The target is the CRISPR-associated endoribonuclease Cas2 of Anaerovibrio slackiae: MKYLICYDVSSDKCRRRIAKYLESFAYRMQYSVFMAQCTSEQIEKVKNKLFCLGNGQADIILTIVPLCQSCEAKMWQFGKPMEVAPICVIA

The starting binder is a 115-residue nanobody: QVQLQESGGGLVQAGGSLRLSCAVSGISASDYAGYWYRQAPGKQRELVAIIRLNGNPRYADSAKGRFTISRDNTKNTVYLQMDNLKPEDTAVYYCNAYYDLDDYWGQGTQVTVSS

Predicted complex (target, then binder):
């Protein structure tokens, strides 16, 4: 399933660490917005890793939105995203 | 212990090509995301390319269409093929492996593009 992953935090170090982690497997659409293709088990691991990376940051906000295929197809976007996540081929 | 060793840098004329190699030891080829960064004198280090855990690449705007990142899992080596090189590509190029929330860095290899 695809997930939209968003974060907000004032610490530059924390922000860079979160971005580095997400870049390793997800597609960066905006500076703090990523799209990831994950199984249910994988997204739970992602939540745990993001919590660890954000630990000790009082102002951190982490948001993960599950995005079904039909909902993704209706997404409105203006401007050019940094990346476009690949379309998943379902057998 | 995780170690990264870059090679393949050197002097090349504008419009030329180079292939950088980053030999990785101490972690399995399937367990890390591979990165290439570069740093020109007096400038901040900038991202050039990523090869993700699933093998999908990402490129900085300056690299799109000219550079290709790849990985040979058998040799545990990450490559950067650089084509149509320009003088502004002159920099020290650094390999980085991202594994289990940690960064591992090579020492860098100099790329110099003459006009």
């Amino acid at each position: 399933m695809k997930y939209l992953i968003c974060y907000d935090v004032s610490s530059d170090k924390c922000r860079r660490r979160i971005a580095k982690y997400l870049e390793s497997f997800a597609y960066r659409m905006q500076y703090s917005v990523f799209m990831a293709q994950c199984t249910s088990e994988q997204i739970e691991k992602v939540k745990n890793k993001l919590f660890c990376l954000g630990n000790g940051q009082a102002d951190i906000i982490l948001t993960i939105v599950p995005l079904c295929q039909s909902c993704e197809a209706k997404m409105w976007q203006f401007g050019k995203p940094m990346e476009v996540a690949p379309i998943c081929v379902i057998a | 212990q995780v170690q990264l060793q870059e090679s393949g840098g050197g002097l090349v004329q504008a419009g030329g090509s180079l292939r950088l190699s980053c030999a990785v030891s101490g972690i399995s080829a399937s367990d890390y995301a591979g990165y290439w960064y570069r740093q020109a004198p007096g400038k901040q280090r900038e991202l050039v390319a990523i090869i993700r855990l699933n093998g999908n690449p990402r490129y900085a705007d300056s690299a799109k269409g000219r550079f290709t990142i790849s990985r040979d899992n058998t040799k545990n080596t990450v490559y950067l093929q650089m084509d149509n090189l320009k003088p502004e590509d002159t920099a020290v190029y650094y390999c980085n492996a991202y594994y289990d929330l940690d960064d591992y860095w090579g020492q860098g290899t100099q790329v110099t593009v003459s006009s």

The site centers on a target helix bearing Arg17, Lys20, Tyr21, Glu23 and Ser24, and the following stretch from Phe25 to Arg28. Helical Lys49 and Leu53 and the loop residues Glu83 and Pro86 complete it. Numbering is sequential along each chain, with no antibody scheme. All structures and outcomes here are computed, not measured. Each design modifies the best design so far and is compared with it, and replacements carry forward only where stated.

Binder Tyr98, in the CDR3 loop, rests against target Lys20, Tyr21 and Ser24. Does isoleucine in place of Tyr98 disrupt association with the target?

Prediction: Yes, modelled association is disrupted. No reliable pose emerges, but a short, branched side chain probably cannot cover the same stretch of helix.

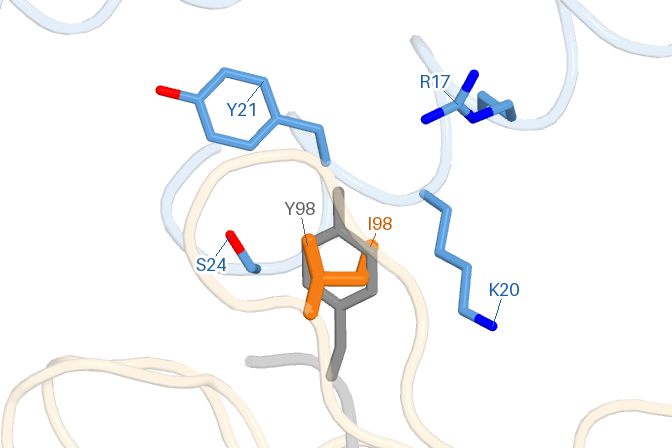
Isoleucine (orange) in place of Tyr98 (gray), with target Lys20, Tyr21 and Ser24 (blue). In every panel, a dashed line is a polar contact in that particular model; only those that persist from model to model count as bonds in the text.

Binder Asn54 grazes target Tyr27, while binder Leu101 nestles among target Tyr21, Lys49 and Leu53. True or false: leucine in place of Asn54, with alanine in place of Leu101, changes binding very little.

Prediction: False; computed binding deteriorates sharply, and the binder's placement is uncertain. Lost hydrophobic packing at position 101 is a plausible cause, though neither replacement is isolated.

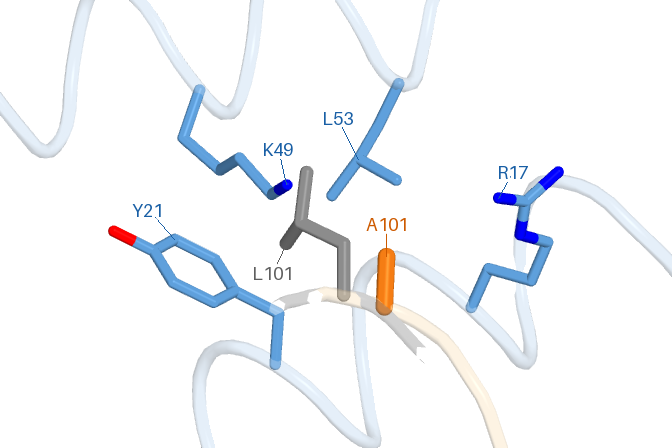
Alanine in place of Leu101, with target Tyr21, Lys49 and Leu53.

Binder Arg52, in CDR2, touches target Ser24, Phe25 and Tyr27, hydrogen-bonds to the Ala26 backbone and forms a salt bridge with Glu83. If we put tyrosine in place of Arg52 and phenylalanine in place of Leu101, do we lose affinity?

Prediction: Yes, expected affinity falls steeply, with no dependable pose. Lost charge or crowding by either ring could be responsible.

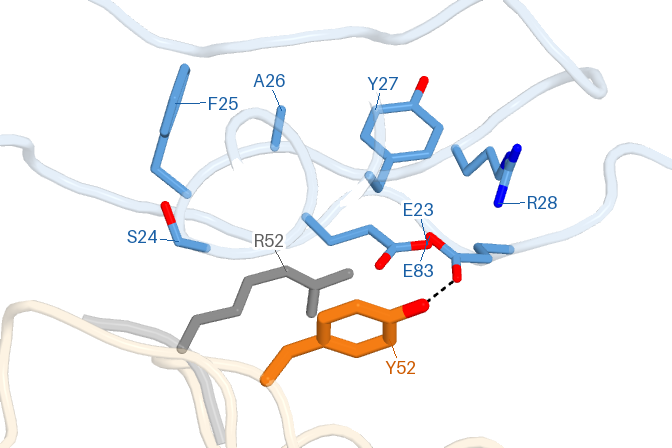
Tyrosine in place of Arg52, with target Ser24, Ala26, Tyr27 and Glu83.

Does tyrosine in place of Leu101, which contacts target Tyr21, Lys49 and Leu53, disrupt association?

Prediction: Yes, modelled association is disrupted. The new contacts are uncertain, but this patch may suit a compact hydrocarbon better than a large ring with a polar tip.

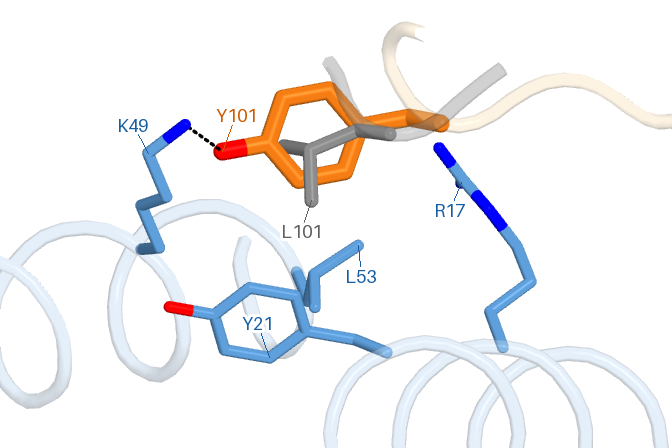
Tyrosine in place of Leu101, with target Tyr21, Lys49 and Leu53.

True or false: lysine in place of Arg52, the partner of target Ala26 and Glu83, changes binding very little.

Prediction: False; computed binding improves, and this becomes the best design so far. Lysine keeps both partners, loses contact with target Phe25 and adds a hydrogen bond to the target's Glu23 backbone. Its compact charged tip may fit better among the carbonyls at the helix's end.

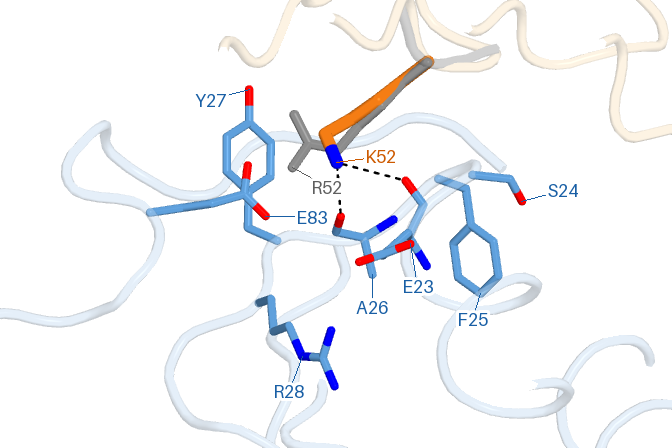
Lysine in place of Arg52, with target Glu23, Ala26 and Glu83.

Binder Ser28, in CDR1, makes no consistent contact with the target. If we put alanine in place of Ser28, do we lose affinity?

Prediction: No, expected affinity is about the same. Alanine also lacks a lasting contact, which probably explains the indifference. Serine stays.

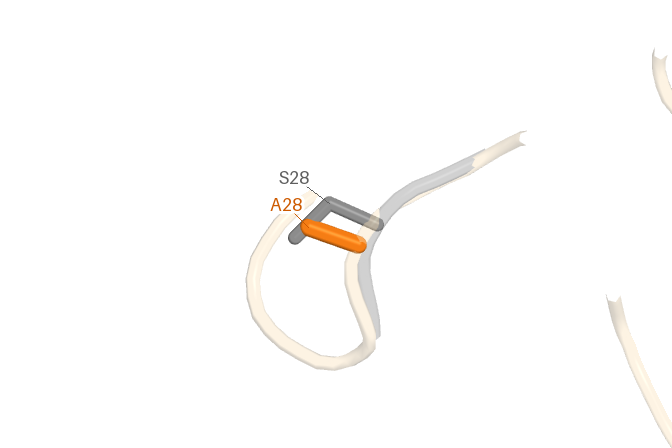
Alanine in place of Ser28, with no target residue near enough to show.

Binder Leu101 lies against target Tyr21, Leu53 and positively charged Lys49. Does glutamate in place of Leu101 disrupt association?

Prediction: Yes, modelled association is disrupted. Glutamate forms salt bridges with target Arg17 and Lys49 but leaves Tyr21. Binder Asp100 and Arg58 lose their bridges to target Lys49 and Glu83, respectively, and binder Tyr98 leaves target Ser24. The new charge pairs apparently do not repay these losses.

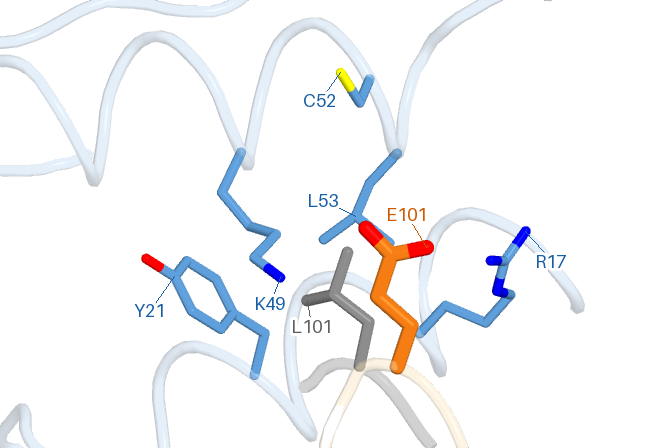
Glutamate in place of Leu101, with target Arg17, Tyr21 and Lys49.

True or false: tryptophan in place of Tyr98, which spans target Lys20, Tyr21 and Ser24, changes binding very little.

Prediction: False; computed binding deteriorates. Tryptophan keeps the first two contacts but misses Ser24. The binder's Leu101 backbone gains a hydrogen bond to target Arg17, while binder Asp100 loses its bridge to target Lys49. The larger ring may shift CDR3.

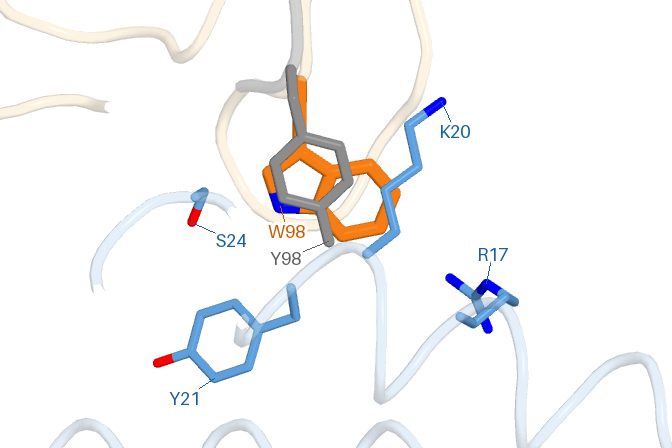
Tryptophan in place of Tyr98, with target Arg17, Lys20, Tyr21 and Ser24.

If we put lysine in place of Tyr98, against that same stretch of target helix, do we lose affinity?

Prediction: Yes, expected affinity falls greatly, and no trustworthy pose is found. Lysine removes the flat packing surface and may be repelled by target Lys20.

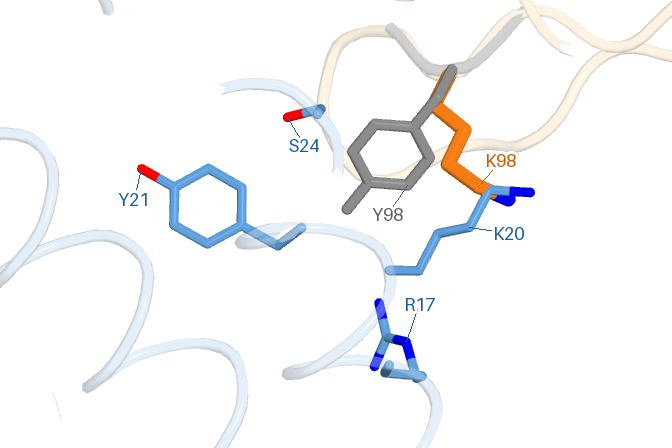
Lysine in place of Tyr98, laid onto the earlier design's pose, with target Lys20, Tyr21 and Ser24.

Binder Lys52 bonds to the target's Glu23 and Ala26 backbone and pairs with Glu83; binder Pro57 has no regular target partner. Does arginine in place of Lys52, with threonine in place of Pro57, disrupt association?

Prediction: Yes, modelled association is disrupted. Arginine keeps those bonds and touches target Phe25, threonine makes no stable contact, and binder Asp100 loses its salt bridge. This fits the earlier preference for lysine, though threonine may contribute, and suggests that the Glu23 backbone bond alone does not explain that preference.

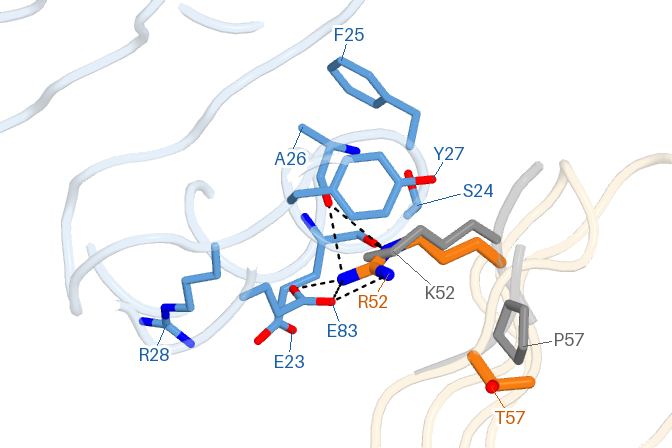
Arginine in place of Lys52 and threonine in place of Pro57, with target Glu23, Ala26 and Glu83.

Binder Asp103 leans on target Lys20 and forms a salt bridge with it. True or false: serine in place of Asp103, with arginine in place of Lys52, changes binding very little.

Prediction: False; computed binding deteriorates. Serine offers target Lys20 only a hydrogen bond, arginine misses the target's Glu23 backbone, and binder Asp100 loses its bridge. Weaker charge pairing may add to the cost of arginine.

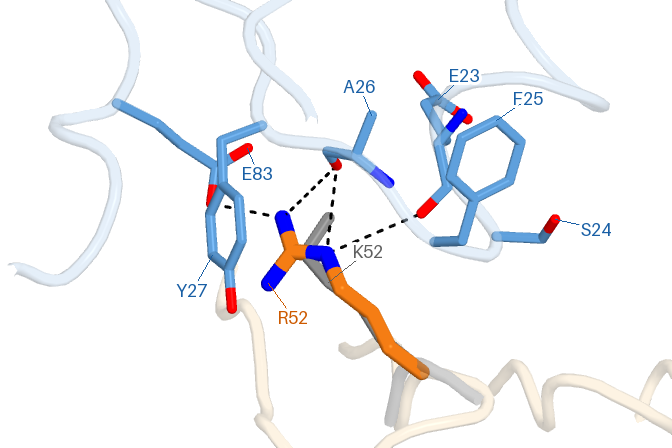
Arginine in place of Lys52, with target Glu23, Phe25, Ala26 and Glu83.

Binder Asn56 hydrogen-bonds to target Tyr27, and binder Arg58 bridges to target Glu23 and Glu83. If we put serine in place of Asn56 and lysine in place of Arg58, do we lose affinity?

Prediction: No, we are expected to gain it, and both replacements join Lys52 in the best design so far. Serine keeps the hydrogen bond and also settles against Tyr27, while lysine keeps both bridges. Smaller side chains may let CDR2 sit closer, but neither can be credited alone.

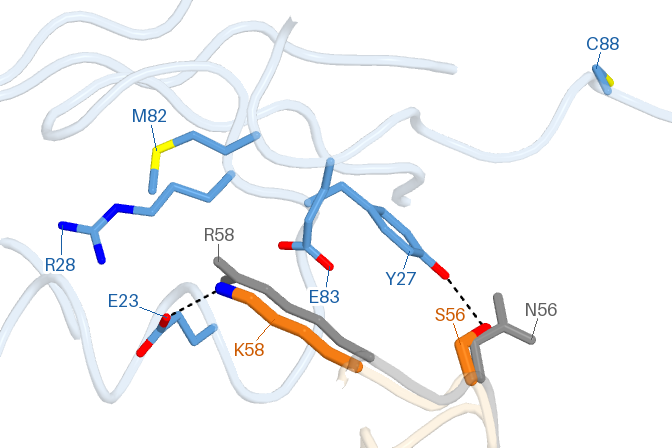
Serine in place of Asn56 and lysine in place of Arg58, with target Glu23, Tyr27 and Glu83.

Binder Tyr98 and Leu101 share contact with target Tyr21. Does methionine in place of Tyr98, with glutamate in place of Leu101, disrupt association?

Prediction: Yes, modelled association is disrupted. Methionine touches target Lys20 and Tyr21, and glutamate only target Lys49. Binder Tyr37 loses its hydrogen bond to target Lys20. Reduced packing probably outweighs new contacts made by binder Asp100 and Asp103.

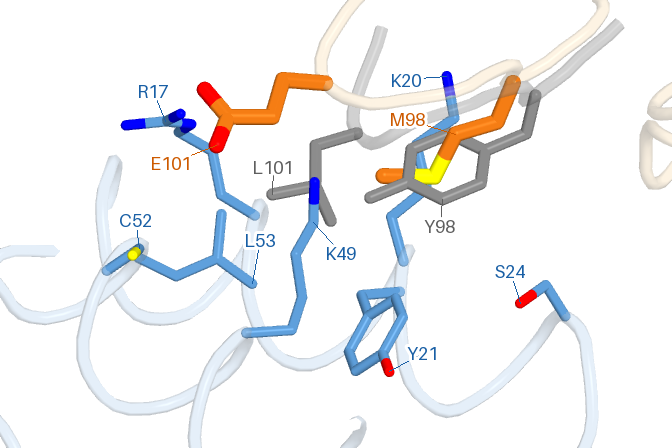
Methionine in place of Tyr98 and glutamate in place of Leu101, with target Lys20, Tyr21 and Lys49.

Binder Leu53 makes a backbone-to-backbone hydrogen bond with target Ser24, and binder Asp100 pairs with target Lys49. True or false: phenylalanine in place of Leu53, with isoleucine in place of Asp100, changes binding very little.

Prediction: False; computed binding deteriorates severely, leaving the pose unresolved. Isoleucine cannot form the salt bridge, and the ring might disturb the backbone bond; either could matter.

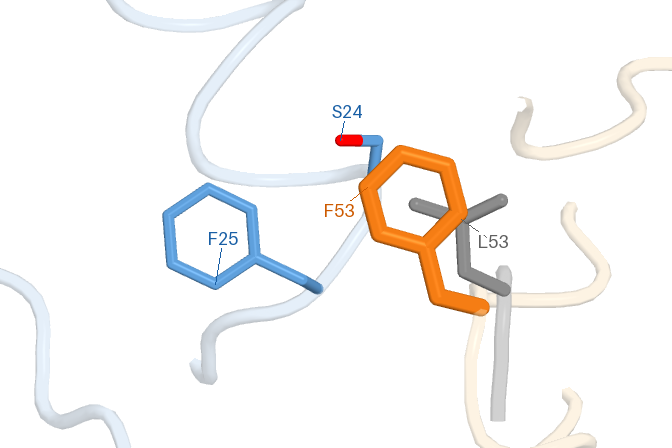
Phenylalanine in place of binder Leu53, with target Ser24 and Phe25.

Binder Ser56 and Asn96 hydrogen-bond to target Tyr27 and Lys20, respectively. If we put arginine in place of Ser56 and glutamate in place of Asn96, do we lose affinity?

Prediction: No, expected affinity is roughly kept, and neither replacement carries forward. Arginine lies against target Tyr27 and Pro86 without the hydrogen bond, while glutamate forms a salt bridge with target Lys20. The effects may cancel, or both may be small.

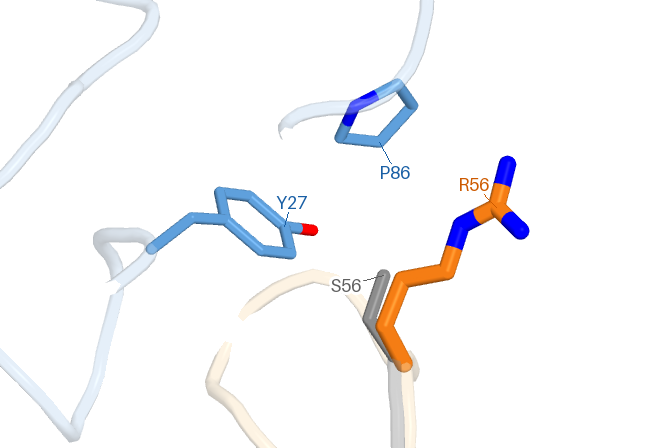
Arginine in place of Ser56, with target Tyr27 and Pro86.

Does leucine in place of Lys52, which bonds to the target backbone and pairs with target Glu83, disrupt association?

Prediction: Yes, modelled association is badly disrupted, and the binder cannot be placed reliably. Leucine's side chain offers neither hydrogen bonds nor charge, which likely accounts for the loss.

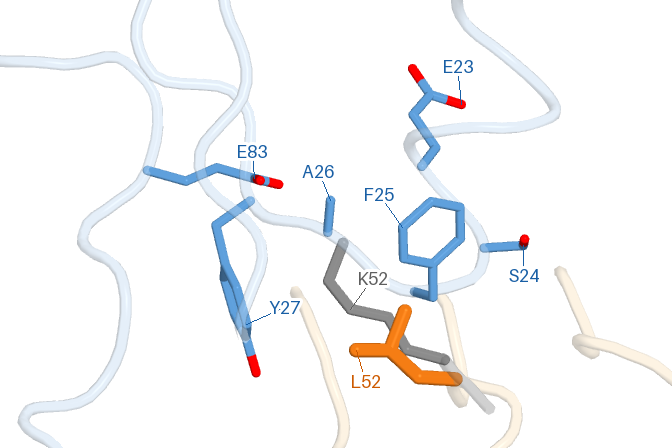
Leucine in place of Lys52, with target Glu23, Ala26 and Glu83.

Binder Tyr35, in CDR1, lies along target Lys20 and hydrogen-bonds to its backbone. True or false: glutamate in place of Tyr35 changes binding very little.

Prediction: False; computed binding deteriorates. Glutamate forms a salt bridge with target Lys20, and binder Lys52 gains one with target Glu23, but the ring's packing is gone. That packing seems worth more than another charge pair.

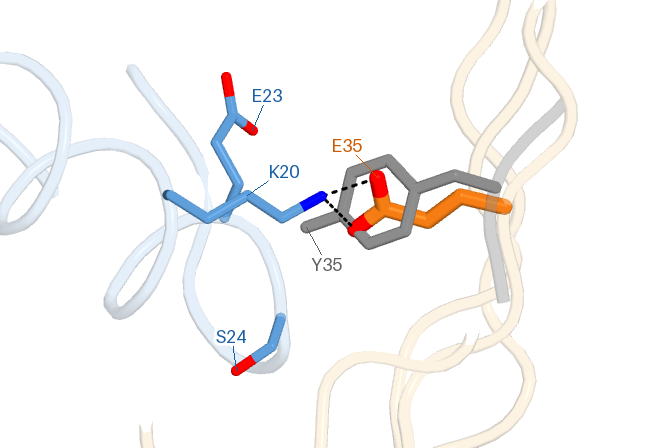
Glutamate in place of Tyr35, with target Lys20, Glu23 and Ser24.

If we put phenylalanine in place of Tyr35, removing the hydroxyl from the ring beside target Lys20, do we lose affinity?

Prediction: No, we are expected to gain it, and the replacement is kept. The ring still rests on Lys20 without the hydrogen bond. Target Glu23 gains a salt bridge from binder Lys52 and packing from binder Lys58. Glutamate at position 35 also brings that bridge, so the benefit probably depends on retaining a nonpolar ring.

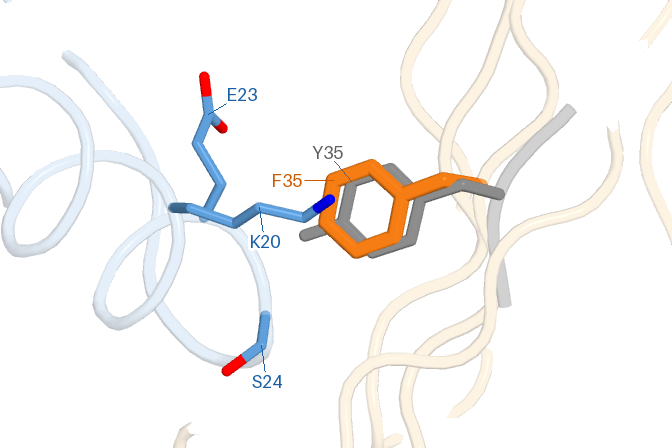
Phenylalanine in place of Tyr35, with target Lys20, Glu23 and Ser24.

The best design overall carries Phe35, Lys52, Ser56 and Lys58, and is predicted to bind far better than the start, with a confidently modelled interface: QVQLQESGGGLVQAGGSLRLSCAVSGISASDYAGFWYRQAPGKQRELVAIIKLNGSPKYADSAKGRFTISRDNTKNTVYLQMDNLKPEDTAVYYCNAYYDLDDYWGQGTQVTVSS

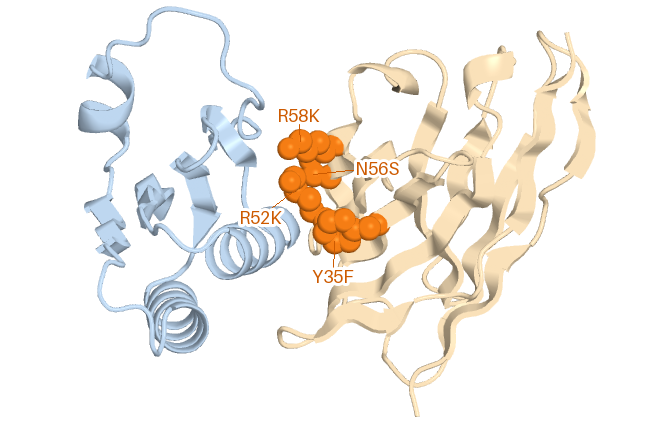
The final complex, with the target pale blue, the binder pale orange and side chains that differ from the start as orange spheres.

The predictions favor a binder that meets target Glu23 and Glu83 with positive charge. Lysine is preferred at binder position 52, where it also reaches the target backbone, and Lys58 is favored together with a small, polar Ser56 beside target Tyr27. Around target Lys20, they favor the binder's Phe35 and Tyr98 rings, accompanied by polar contacts from Tyr37, Asn96 and Asp103. Binder Leu101 suits the patch of target Tyr21, Lys49 and Leu53, with binder Asp100 supplying the neighboring charge.

They disfavor leucine at binder position 52, tyrosine or glutamate at 101, and isoleucine, tryptophan or lysine at 98. At both 35 and 101, trading packing for a new salt bridge lowers predicted affinity.